Side-chain chemistry at a nanobody interface with the UPF0122 protein E7391_09355

This site asks a binder to cover hydrophobic side chains on a largely helical surface while satisfying the acids and amides around them. The target is the UPF0122 protein E7391_09355 from Eubacteriales, possibly one domain of it. All structures and outcomes here are computed, and none has been tested by experiment.

Target sequence: MNKVKNLKISYLLDFYKNILPEKQYNALDLYYNEDLSLAEIASEVGITRQGVRDSIKRGESELLKLEEKLMLMKKLESIEEKVNDIKEALKSEDLNLVMQKIDITLDEIYK

Starting nanobody: QVQLVESGGGLVQPGRSLRLSCAASGYISRLSVLAWYRQAPGKQRELVASIRGSGITNYADSVKGRFTISRDNGKNTVYLQMNSLKPEDTAVYYCNVPFKDYWGQGTQVTVSS

Predicted structure:
Amino acid sequence: MNKVKNLKISYLLDFYKNILPEKQYNALDLYYNEDLSLAEIASEVGITRQGVRDSIKRGESELLKLEEKLMLMKKLESIEEKVNDIKEALKSEDLNLVMQKIDITLDEIYK
Amino acid sequence: QVQLVESGGGLVQPGRSLRLSCAASGYISRLSVLAWYRQAPGKQRELVASIRGSGITNYADSVKGRFTISRDNGKNTVYLQMNSLKPEDTAVYYCNVPFKDYWGQGTQVTVSS
């Protein structure tokens, strides 16, 4: 069976894994990180496939809610982009431009 | 705007290997997911493999154990090593940066005896 796992959830899991309740994290870890099928997880944990699916869906919903409220993934991406802008500005040797880009990055951090 | 260019496709016999490359014209976030998709004639485009910023990979069941995705952030490049190729792997392969909607034009892989 050629299943396609949710890329957005996979991405969010990297940012929020330490916040999730253990039960939800364990199901997501087996599914997204160990890349197991629902059947393999059910056999491993000793519950039904529907129980595994329900645990995964609940964990997925929590990840989406966390990003909606905290915006951690989005904020880290924005900071990374601004740090890259600093690195590019260094090539110009214009110290005023470099300082401007640093201030912009600090503003993003404090926002 | 980042441009993606796939390369490394071709015509090969079953059981052989190919390595696909996807070069980006600009910076690709180290945090982003990078992915390979494929589209066979008459079929919908399907996810083949993905690699997260953490290095964790996921594969379609049909390629697991045969294909390996990797990334080189220093070169803004993602790779797909395809071993033990089968006729059903015949498709146009696309690299993609999910959530940024960056797509390449694709590279043809044909596996035929």

Numbering runs sequentially along each chain, without an antibody scheme. Each candidate carries edits to the parent, the best nanobody so far, and is compared with it.

With R52M/G53N in CDR2, the modelled interaction gets much weaker. The parent's R52 forms a salt bridge with target D14 and hydrogen bonds to target N33 and the S10 backbone, while G53 only grazes D14. The candidate has no reliable placement. Methionine cannot replace the charged contact, though asparagine may also disturb the loop.

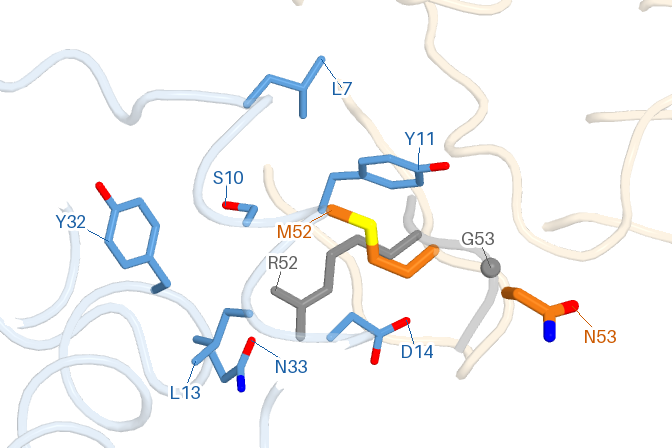
R52M/G53N near target S10, D14 and N33, with old side chains gray, new ones orange and target residues blue. Here and below, any dashes link polar atoms that lie close in one sampled model; the description keeps to bonds found in a majority of the models.

L31I/R52H makes the modelled interaction far weaker, leaving the binding mode uncertain. In CDR1, the parent's L31 lies against target F15, L76, E77 and E80. Isoleucine branches nearer the backbone and may fit differently, while histidine, shorter than arginine and mostly neutral, probably serves target D14 poorly.

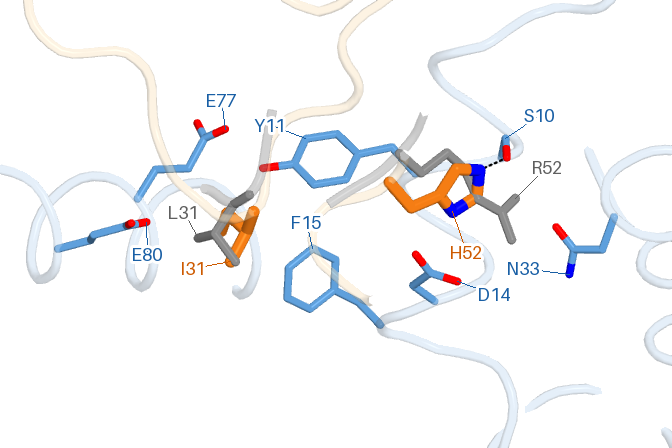
L31I/R52H with target Y11, D14, F15 and E80.

For S32T/I56N, the modelled interaction becomes much stronger. In CDR2, N56 keeps isoleucine's contact with target N33 and adds a hydrogen bond, as paired amides can. Binder R52 also gains a bond to the target Y32 backbone. CDR1 position 32 only brushes target Y11 before and after, and the edits' shares are unresolved. Both carry forward.

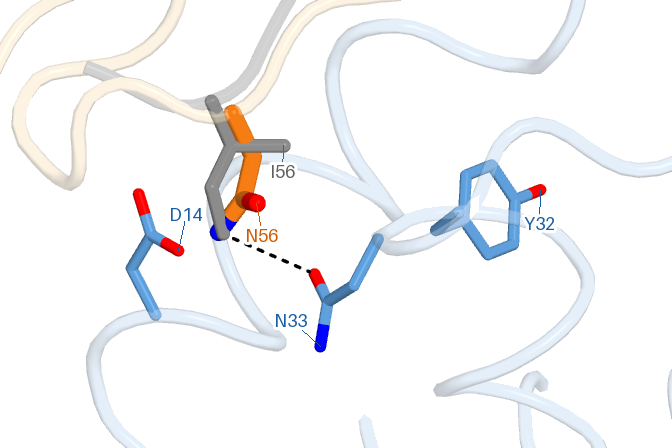
I56N beside target D14, Y32 and N33.

S29R/F99W sharply weakens the modelled interaction. In the parent, S29 of CDR1 hydrogen-bonds to target E80, and F99 of CDR3 rests on target L7, K8 and Y11. Both replacements are bulkier and might crowd the interface, but no dependable complex emerges to show this.

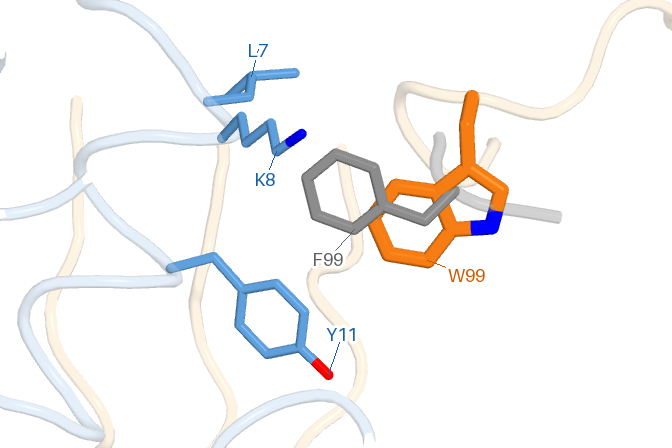
F99W overlaid on the parent's pose, near target L7, K8 and Y11.

The modelled interaction is much weaker with L31R/N58S, which yields no trustworthy arrangement. Arginine brings charge to leucine's place beside the hydrophobic target residues F15 and L76. In CDR2, serine may be too short to reach target D35 and the Y32 backbone, the hydrogen-bond partners of N58.

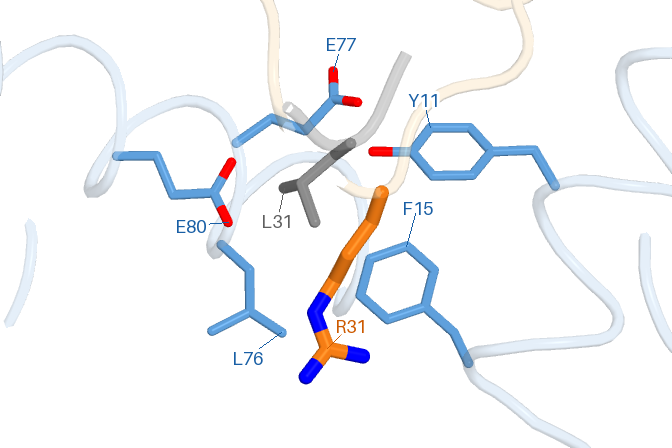
L31R among target F15, L76, E77 and E80.

L31M/F99Y also leaves the modelled interaction far weaker. Although these edits are conservative, the candidate cannot be placed reliably. Flexible methionine may fit target F15 and L76 less well than leucine, or tyrosine's hydroxyl may be unwelcome near target L7 and Y11.

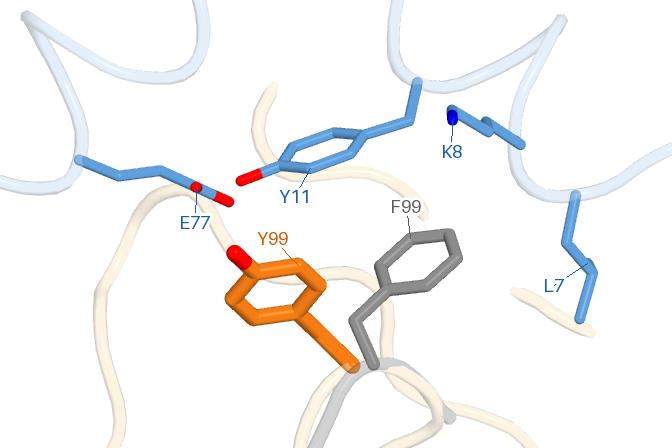
F99Y overlaid on the parent's pose, near target L7, K8 and Y11.

Under S54P/N58A, the modelled interaction weakens greatly, and the docking becomes uncertain. Proline removes the hydroxyl of S54, the likely source of its bond to target D14, and constrains CDR2. Alanine offers neither asparagine's bonds nor much surface for target Y32 and D35. Either change could be responsible.

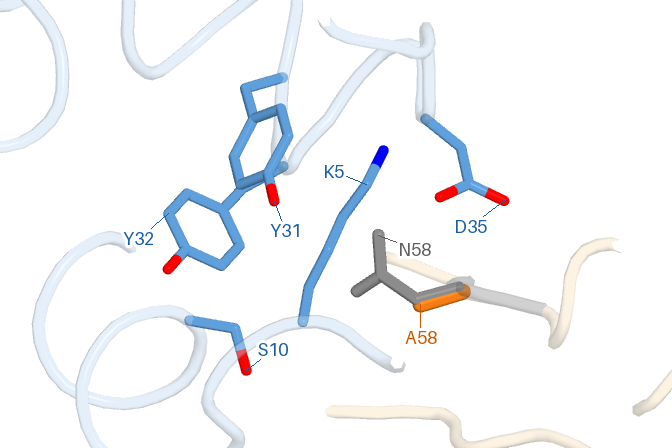
N58A overlaid on the parent's pose, near target K5, Y32 and D35.

L31I/F99V gives a much weaker modelled interaction. I31 keeps target F15 but exchanges L76 and E80 for M73 and E77. The smaller V99 reaches target Y11 alone, losing L7 and K8. Binder R52 also loses its bonds to the target backbone at S10 and Y32, suggesting that altered packing shifts the wider interface.

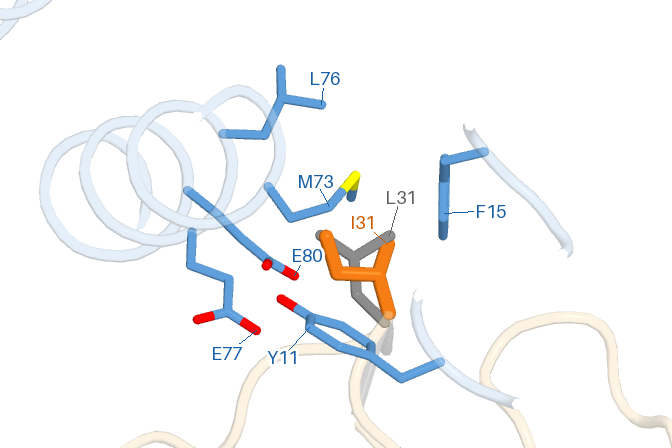
L31I among target F15, M73, L76, E77 and E80.

With Y27L/T32S, the modelled interaction gets weaker. The parent's Y27, in CDR1, lies along target E80 and N84 and hydrogen-bonds to E80, whereas leucine touches only N84. Position 32 stays marginal to target Y11. The lost ring and hydroxyl are a plausible cause, although the return to serine may contribute.

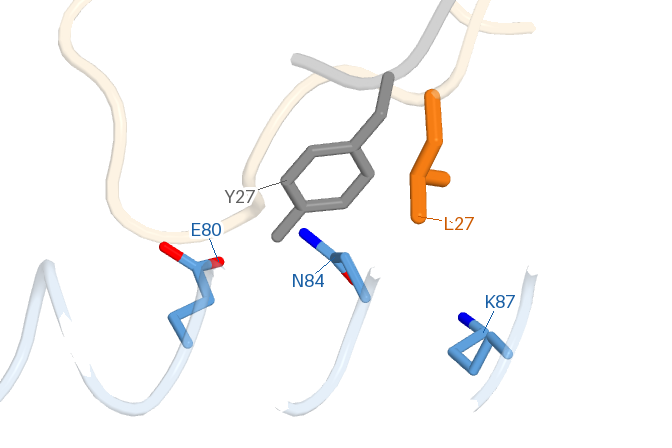
Y27L beside target E80, N84 and K87.

S29G/N58L strengthens the modelled interaction. L58 gives up asparagine's hydrogen bonds and nestles against target K5, Y32 and D35. G29 loses serine's bond to target E80, while the binder's L31 backbone gains one to that residue. Broader nonpolar contact and a more flexible CDR1 may each help, and this candidate becomes the parent.

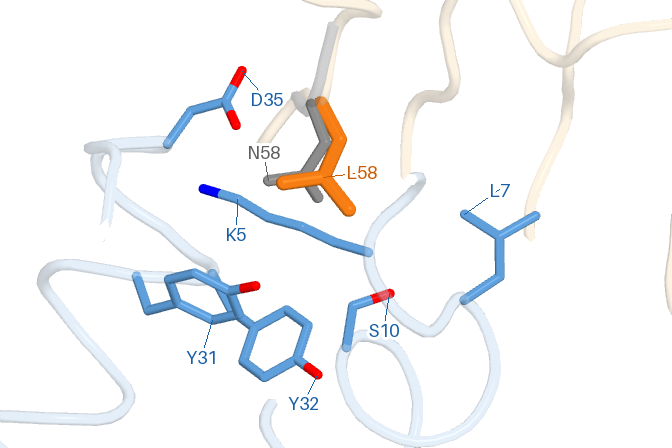
N58L with target K5, Y32 and D35.

The modelled interaction grows stronger with Y27W/N56M. The larger ring of W27 covers target E81 as well as E80 and N84, and its hydrogen bond goes to N84 instead of E80. M56 stays against target N33 without asparagine's bond, so that bond appears dispensable here. Tryptophan's extra coverage may explain the gain, though it is not isolated. Both edits are kept.

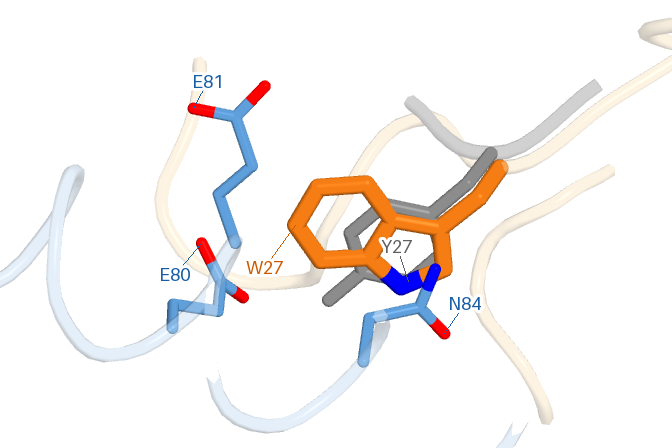
Y27W alongside target E80, E81 and N84.

L58K/F99D makes the modelled interaction much weaker, with no credible complex. Charges replace two hydrophobic side chains. K58 could pair with target D35 but might be repelled by target K5, and D99 lacks the ring that covered target L7 and Y11.

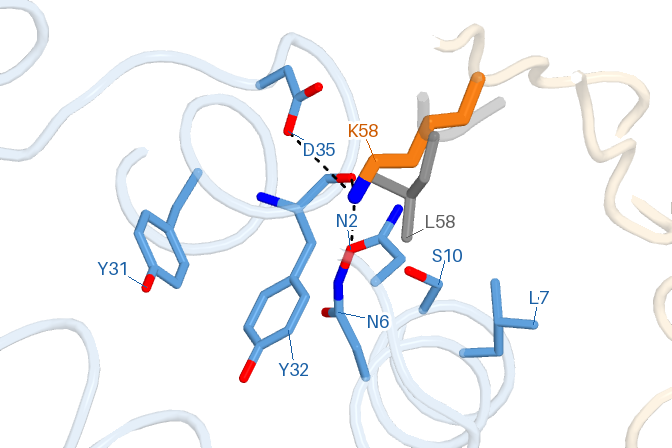
L58K near target L7, Y32 and D35.

On reverting two positions with W27Y/L58N, the modelled interaction weakens. Hydrogen bonds return to target E80, D35 and the Y32 backbone, while the bond to N84 and the packing against E81, K5 and Y32 disappear. Across this pair of positions, coverage seems to be worth more than the recovered bonds.

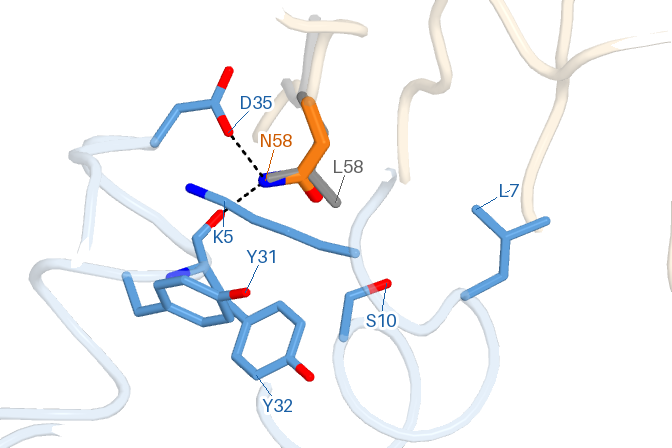
L58N with target K5, Y32 and D35.

G29T/F99G produces a far weaker modelled interaction and no well-defined docking. Glycine at 99 removes the whole side chain that met target L7, K8 and Y11. Threonine may also restrict CDR1 where G29 only skirted target E80.

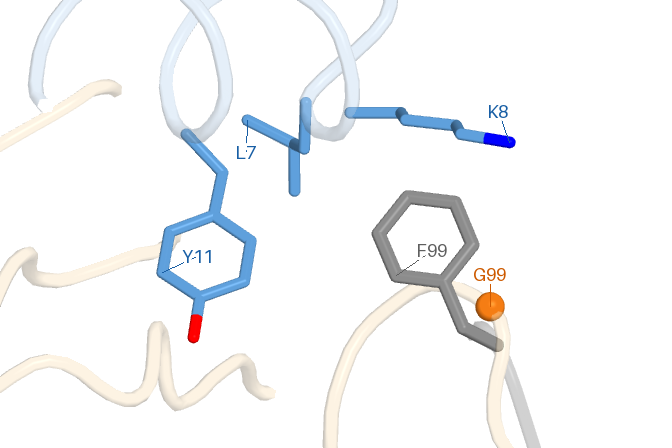
F99G near target L7, K8 and Y11.

For S50N/Y59D in CDR2, the modelled interaction is much weaker. N50 presses against target L7, which serine hardly reached, and binder framework residue L47 loses its contact there. D59 lacks the backbone hydrogen bond that Y59 made to target D35. Repulsion between the two aspartates is possible, as is crowding at L7.

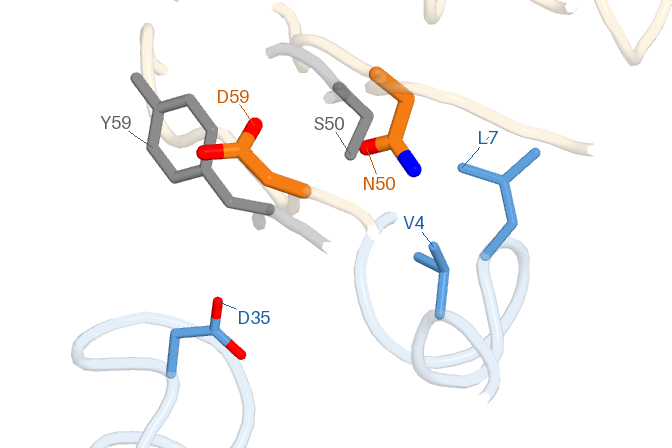
S50N/Y59D with target V4, L7 and D35.

W27N/S54N weakens the modelled interaction greatly. N27 keeps contact and a hydrogen bond with target N84 but no longer covers E80 and E81. N54 bonds to target D14 as serine did. Loss of the ring is the clearest change, although the contacts alone may not explain so large a drop.

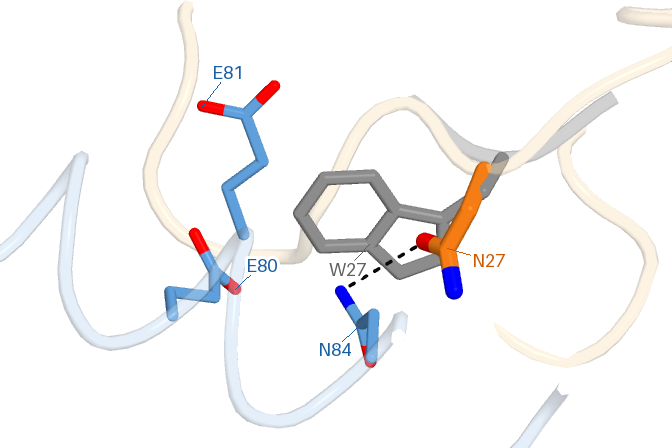
W27N beside target E80, E81 and N84.

The best design overall is the Y27W/N56M candidate, which differs from the start by Y27W/S29G/S32T/I56M/N58L. Its predicted interface is confident and its modelled interaction much stronger than the starting one.

Final nanobody: QVQLVESGGGLVQPGRSLRLSCAASGWIGRLTVLAWYRQAPGKQRELVASIRGSGMTLYADSVKGRFTISRDNGKNTVYLQMNSLKPEDTAVYYCNVPFKDYWGQGTQVTVSS

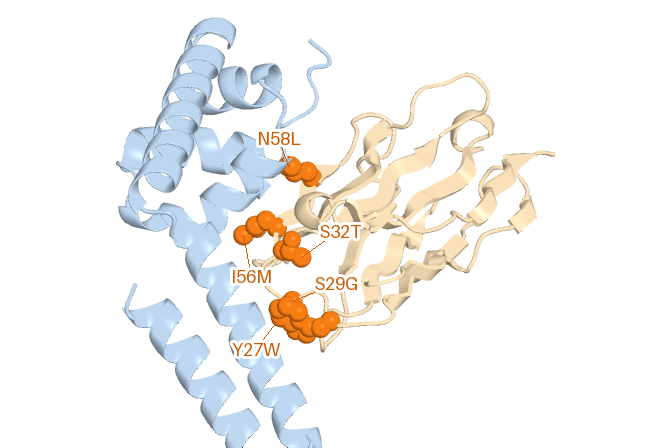
The final complex, with the target pale blue, the binder pale orange and side chains that differ from the start as orange spheres.

Because the edits come in pairs, preferences at single positions remain inferences. The predictions favor a binder with L31 against target F15 and L76, F99 against target L7, K8 and Y11, and R52 paired with target D14, supported by S54. Every candidate that changes one of these fares much worse, even with conservative replacements. They also favor a large aromatic at 27, preferably tryptophan, along target E80, E81 and N84, and leucine at 58 against target K5, Y32 and D35. The binder's Y59 backbone and framework K64 supply polar partners for target D35. Position 56 accepts asparagine or methionine beside target N33, position 29 appears to suit a small residue, and T32 is retained without a clear contact role. The predictions argue against putting charge at the hydrophobic positions, shrinking the rings at 27 or 99, and giving up broad packing merely to add hydrogen bonds.